Mutating a nanobody against a bacterial CdiI immunity protein

The target, a bacterial CdiI immunity protein domain-containing protein: MHADSLARELAGLISDYLVGELDFGSFEQAFVGLTWNAHQLGDASLDEVVKDIEHALVQSRAHVFNETEFRRWLTDALHKLAVRT

The starting nanobody, numbered sequentially along its chain: EVQLVESGGGLVQTGDSLRLSCAASGSGVFILLEAWFRQAPGKQRELVARVTATGILRYADFAKVRFTISRDTAKQTVYLQMSSLRPEDTAVYYCAVKTLDGWYWGQGTQVTVSS

The two are predicted to dock like this:
């Protein structure tokens, strides 16, 4: 899988969450399945986005982030992914 | 910036089919979903159908059986296939896209269905 293809799939996944088509658990499950091996692509900007989302998931599970903060992190991630194209 | 241009509207008779097209242009903006809305005289604008970035489709109840939304990503075009048209489908139909900055709207195309 090319880094650009993964970035597009990840942007779509984030978009589905933000428009209400996915709940938190479904998003997390799909994100892990999509990105578990992303580091091996060697794309630093994509790695940064993946790590940001991982952090947001951890903080949300720990109840450190509320929904507004989680959505802000996802929005920022989507902006970074959109710049690639 | 996203610019949207609808086409395909017109005057048809009850029972006819009609295909609306929406050509999108612009860059630098991620589109979260694409949609068709309609507005009849004296009524509020209402959703007809939408498709997400990953292809998830949703339809208004009145459209579920008779209308189909589809997307041609290569042409940056969204379609609304309308069949079994009725006089109550008479409206201006608007193409719309939702972005992180909000909604962008086309100018609309008139659909008039006579008995």
């Amino acid at each position: 899988m090319h880094a650009d293809s993964l970035a597009r799939e990840l942007a779509g996944l984030i978009s589905d969450y933000l428009v209400g088509e996915l709940d938190f658990g479904s998003f997390e499950q799909a994100f892990v399945g999509l990105t578990w091996n992303a580091h091996q692509l060697g794309d630093a900007s994509l790695d940064e986005v993946v790590k940001d989302i991982e952090h947001a998931l951890v903080q949300s599970r720990a109840h450190v982030f509320n929904e507004t903060e989680f959505r802000r992190w996802l929005t920022d991630a989507l902006h970074k992914l959109a710049v690639r194209t | 910036e996203v610019q949207l241009v609808e086409s395909g509207g017109g005057l048809v008779q009850t029972g006819d089919s009609l295909r609306l097209s929406c050509a999108a242009s612009g860059s630098g903006v991620f589109i979260l979903l694409e949609a068709w809305f309609r507005q009849a005289p004296g009524k509020q604008r209402e959703l007809v159908a939408r498709v997400t970035a990953t292809g998830i489709l949703r339809y208004a109840d009145f459209a579920k059986v008779r209308f189909t939304i589809s997307r041609d990503t290569a042409k940056q075009t969204v379609y609304l296939q309308m069949s079994s048209l009725r006089p109550e489908d008479t409206a201006v139909y608007y193409c719309a896209v939702k972005t992180l900055d909000g909604w962008y709207w086309g100018q609309g195309t008139q659909v008039t269905v006579s008995s």

All structures and binding effects described here were predicted by computer, not measured.

The first candidate combined L32T in CDR1 with T52I in CDR2. The binder's L32 had packed against target S15 and V19, with a backbone hydrogen bond to S15, while T52 had hydrogen-bonded to target D16. Computed binding went down sharply from the starting baseline. No reliable pose emerged. Lost nonpolar surface at 32 or the lost hydroxyl at 52 could have contributed.

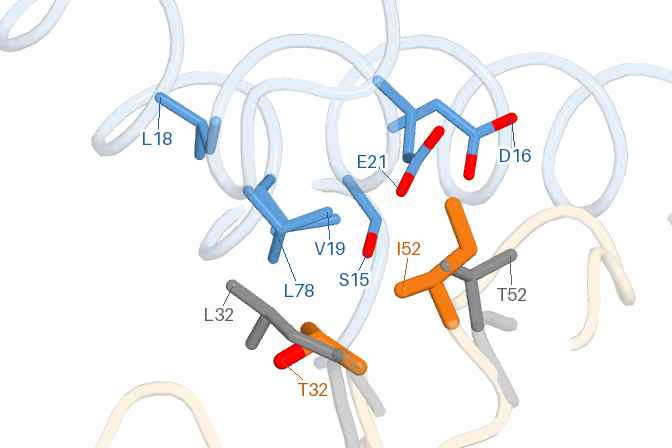
L32T and T52I overlaid on the earlier pose near target S15, D16 and V19, with old side chains gray, new ones orange and target residues blue. Here and below, any dashes link polar atoms that lie close in one sampled model; only those that persist from model to model count as bonds in the text.

The next candidate paired L33Y with T54S. Binder L33 had rested on target V19, and T54 had packed on target G12 and D16 while hydrogen-bonding to D16. The calculation disfavored the pair. Y33 still met V19, and S54 kept the hydrogen bond but lost the packing. Either the missing threonine methyl or the bulkier ring may have been responsible.

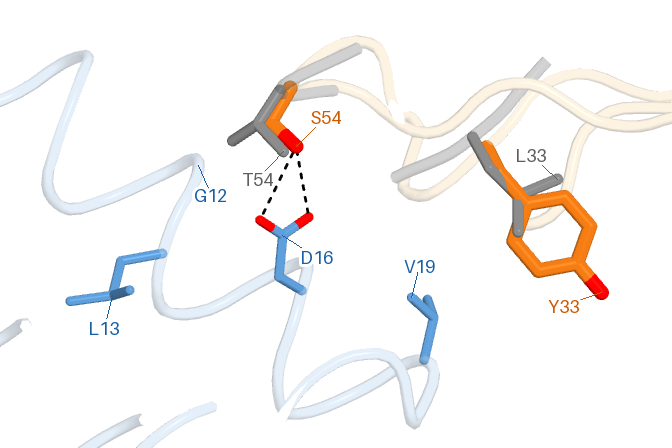
T54S and L33Y with target G12, D16 and V19.

T54S was then combined with L100Y in CDR3, where the leucine had lain against target T75, L78 and H79. The modelled interaction got weaker. S54 retained G12 and the hydrogen bond to D16, but Y100 no longer reached L78. Binder F30 and L32 also lost, respectively, their packing and backbone bond with target S15. The ring may have fitted this helical surface poorly, though T54S could share the blame.

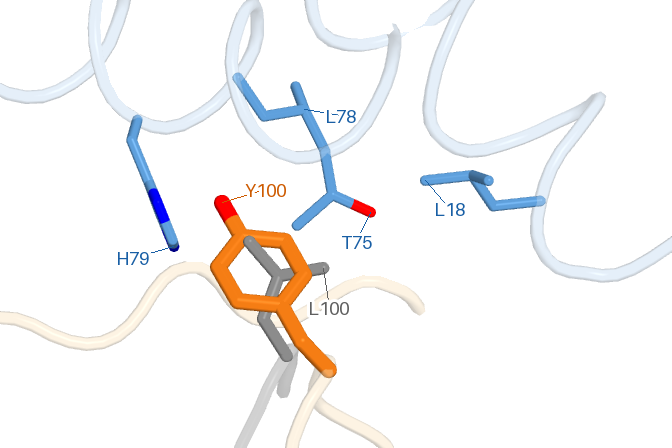
L100Y with target T75, L78 and H79.

K98E reversed the charge of a CDR3 residue that had made no lasting contact with the target. It was predicted to boost binding, and the candidate became the baseline. E98 only grazed target V19, so direct contacts did not explain the gain. A better charge match to the acidic target was one possibility.

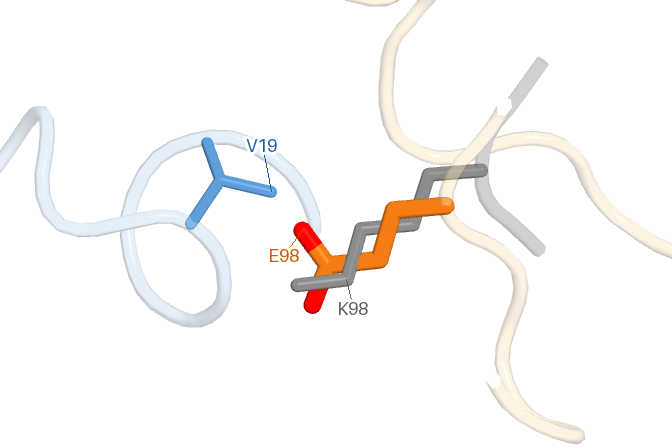
K98E beside target V19.

R50V and L100S came next. The binder's R50, in CDR2, had formed a salt bridge with target E21, and L100 in this baseline had packed on target L78 and H79. The calculation strongly disfavored the candidate. It could not be placed with confidence. Valine cannot pair with a carboxylate and serine offers little nonpolar surface, so either loss might have mattered.

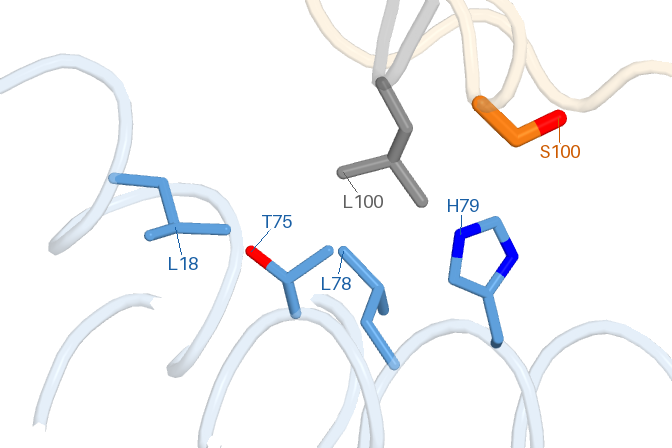
L100S overlaid on the earlier pose near target T75, L78 and H79.

R58H changed another CDR2 arginine that had made a salt bridge to target E21. Computed binding went down. H58 packed against E21 and hydrogen-bonded to it, and binder T52 also settled against that glutamate. Histidine is shorter and mostly neutral, which suggested that a hydrogen bond was an incomplete substitute for a charge pair.

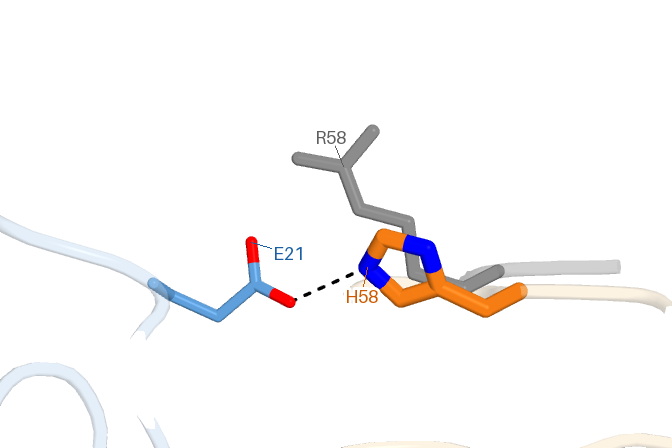
R58H beside target E21.

Another candidate joined I56F with L100M. Binder I56 had leaned on target E21, and L100 on target L78 and H79. The modelled interaction became much weaker. F56 still touched E21, while M100 traded H79 for T75. Binder T52 regained a hydrogen bond to target D16, and L32 lost its backbone bond to S15. These modest shifts did not readily explain so large a drop.

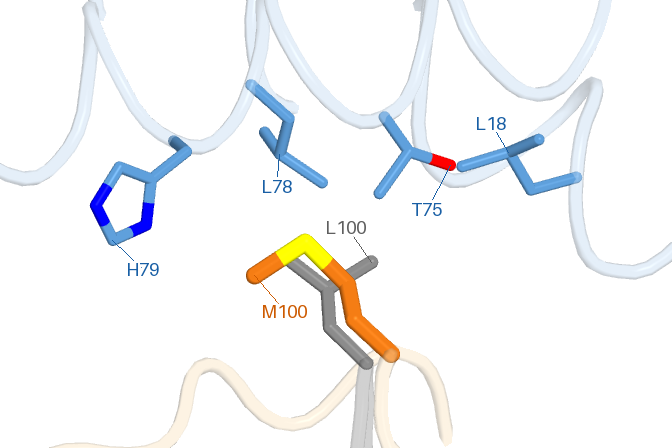
L100M with target T75, L78 and H79.

L33Y was tried with T52N. In the baseline, L33 had packed on target V19, while T52 had only brushed target D16, V19 and E21. Together they were predicted to diminish binding greatly. The model found no dependable pose. Both replacements were larger and may have crowded this stretch of the target, but neither was tested alone.

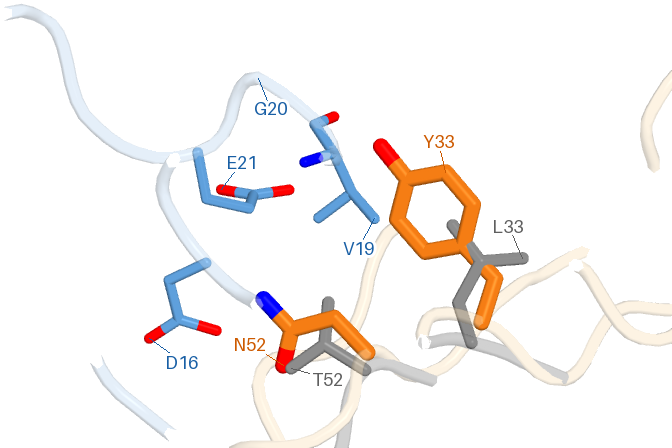
L33Y and T52N overlaid on the earlier pose near target D16, V19 and E21.

F30Y and L33I both fell in CDR1. The binder's F30 had covered target A11, S15 and L78, and L33 had sat on V19. The calculation favored this candidate, so both mutations joined K98E in the baseline. Y30 kept the ring's contacts and reached target A82, while I33 stayed on V19. Binder L32 lost its backbone bond to S15, which was apparently dispensable. The tyrosine's longer reach or the isoleucine's shape could have supplied the gain.

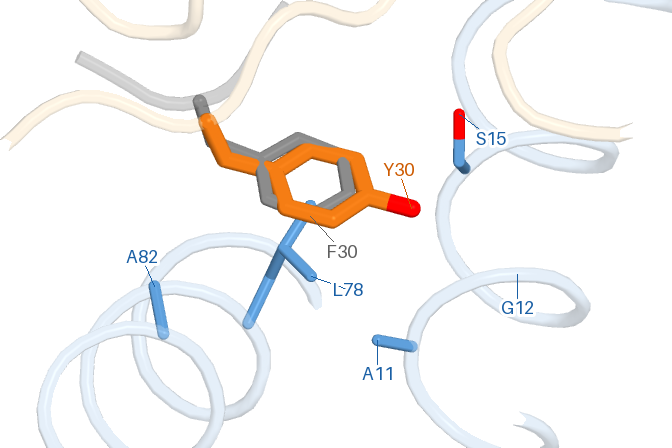
F30Y with target A11, S15, L78 and A82.

Y30N replaced the tyrosine that had spanned target A11, S15, L78 and A82. Computed binding went down steeply. N30 made only glancing contact with target H79 and A82. The likely reason was that a small polar amide could not cover the largely nonpolar helical surface as an aromatic ring had.

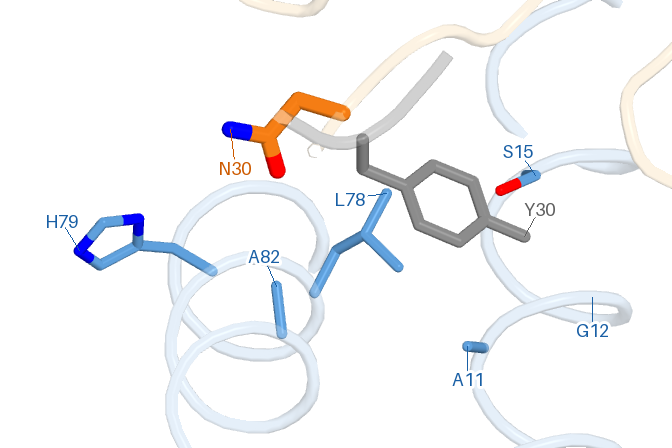
Y30N with target A11, S15, L78, H79 and A82.

T52A trimmed a binder side chain that had lightly touched target D16, V19 and E21. The modelled interaction was essentially unchanged, and the baseline kept T52. A52 skimmed D16 and E21. Binder Y30 left A82 and hydrogen-bonded to the backbone of target A11 and G12, while the backbone of binder A53 bonded to D16. The threonine seemed to contribute little here, or else these new bonds made up for it.

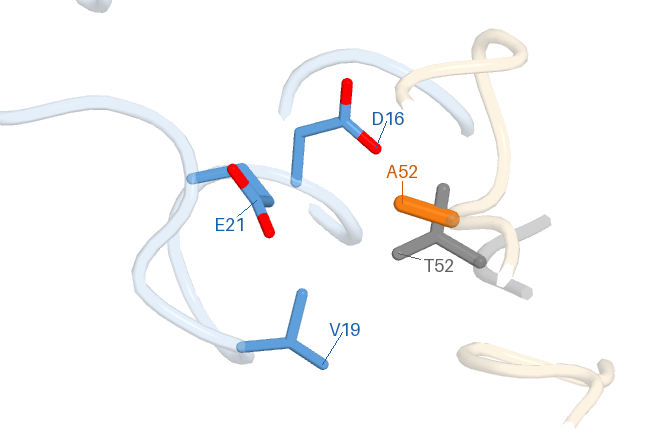
T52A with target D16, V19 and E21.

L32V shortened the binder residue that had packed on target S15 and V19. This mutation was disfavored by the calculation. V32 held on to V19 but no longer met S15. Valine is also hydrophobic, so the problem was probably its shorter reach or its branching close to the backbone.

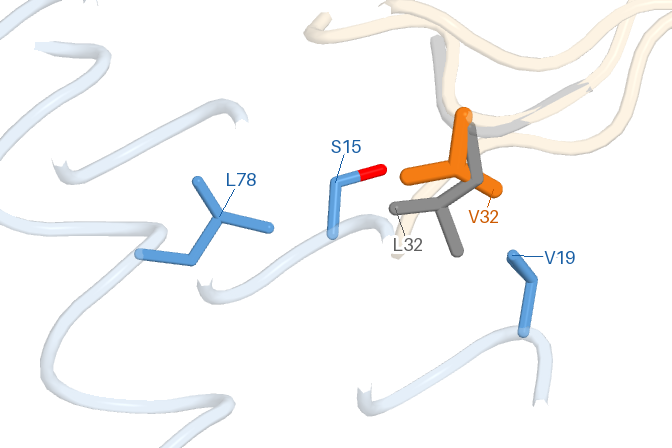
L32V with target S15, V19 and L78.

T54A was paired with R58E. Binder T54 had packed on target G12 and D16 and hydrogen-bonded to D16, and R58 had bridged to target E21. Computed binding went far down. The predicted complex was too uncertain to interpret. Alanine lacks the hydroxyl, and a glutamate at 58 would be expected to repel E21, but the two effects could not be separated.

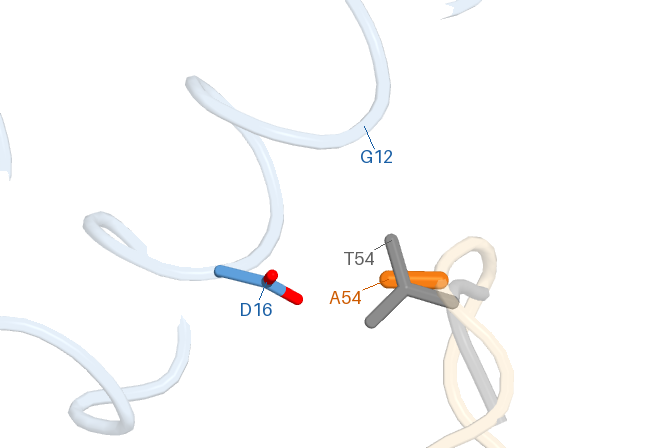
T54A near target G12 and D16.

L32M was combined with A53S. Binder L32 had lain on target S15 and V19, whereas A53 in CDR2 had scarcely touched S15. The modelled interaction got stronger, and both mutations entered the baseline. M32 kept the leucine's partners and extended to target L18 and L78. S53 only brushed G12 and S15, and binder Y30 lost contact with A82. The long, flexible methionine plausibly filled the nonpolar space between the helices, although its effect was not isolated.

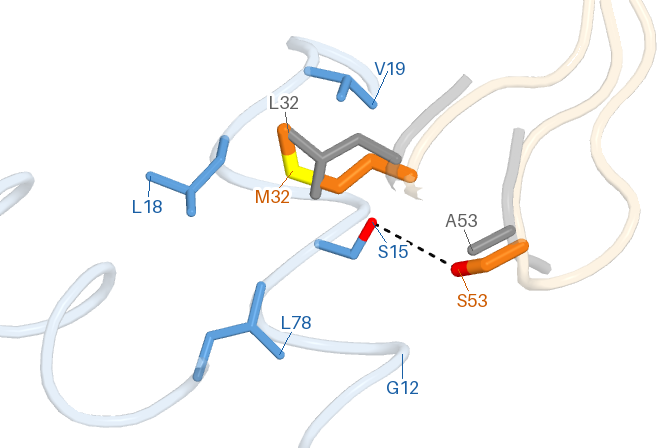
L32M and A53S with target G12, S15, L18, V19 and L78.

R50A removed the binder side chain that had formed a salt bridge with target E21. It was predicted to diminish binding severely. No trustworthy pose remained. Because nothing else was changed, this pointed to R50 as an anchor, probably through its charge and reach, for which R58 could not compensate.

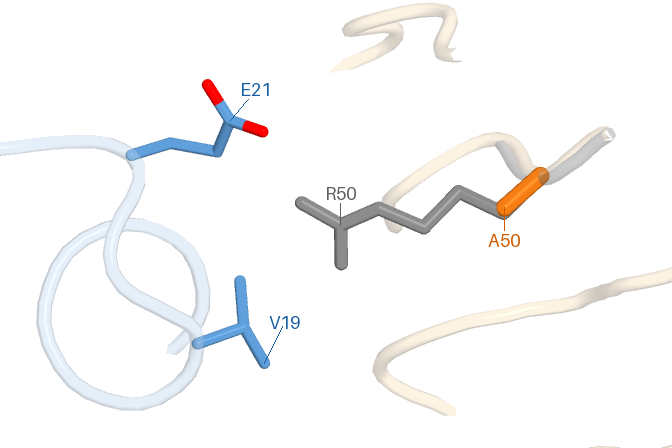
R50A overlaid on the earlier pose near target V19 and E21.

Y30I and R50Y were made together. Binder Y30 had packed on target A11, S15 and L78, and R50 had paired with E21. The pair was heavily disfavored by the calculation. Again the binding pose was unresolved. Tyrosine supplies bulk but no positive charge at 50, and isoleucine lacks a broad ring at 30, so either change could have been costly.

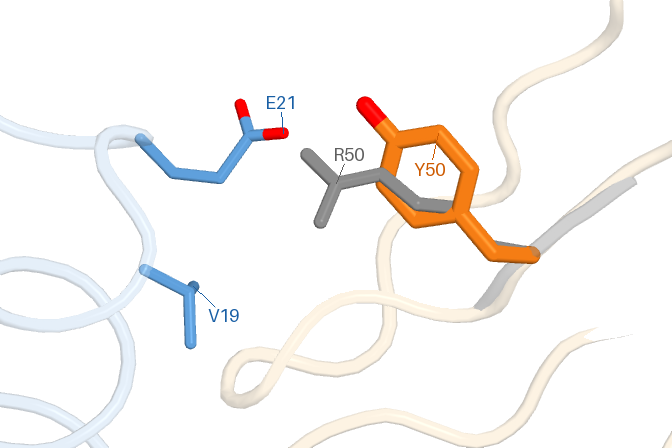
R50Y overlaid on the earlier pose near target V19 and E21.

The best design carried F30Y, L32M, L33I, A53S and K98E. Its interface was confidently modelled, and the calculation strongly favored it over the start.

Its sequence was: EVQLVESGGGLVQTGDSLRLSCAASGSGVYIMIEAWFRQAPGKQRELVARVTSTGILRYADFAKVRFTISRDTAKQTVYLQMSSLRPEDTAVYYCAVETLDGWYWGQGTQVTVSS

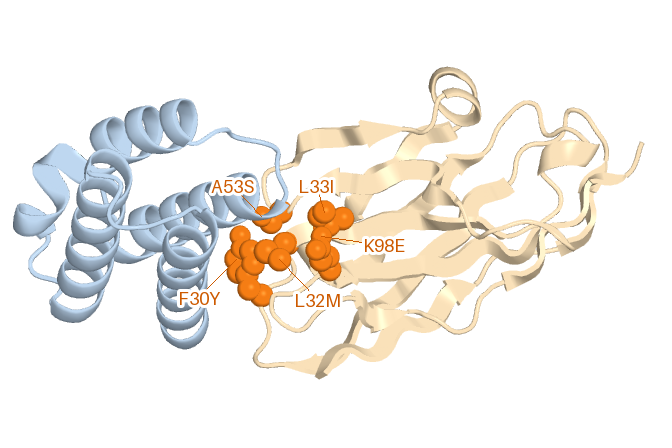
The whole final complex, with the target pale blue, the binder pale orange and the side chains that differ from the start as orange spheres.

Overall, the predictions favored a binder that covered the target's helices with nonpolar side chains and met its loop residue E21 with positive charge. On the helices, this meant an aromatic ring at binder position 30 over target A11, S15 and L78, and a long hydrophobic residue at 32 reaching S15, L18, V19 and L78. Around target E21, it meant arginines at binder positions 50 and 58. Away from that pairing, glutamate was preferred to lysine at 98.

Weaker evidence, from combined mutations, supported an aliphatic residue at binder position 33 on target V19, threonine at 54 on G12 and D16, isoleucine at 56 on E21, and leucine at 100 on T75, L78 and H79. Binder position 52 tolerated alanine. The clearest things to avoid, according to the predictions, were losing either arginine, placing a small polar residue at 30, and shortening the side chain at 32.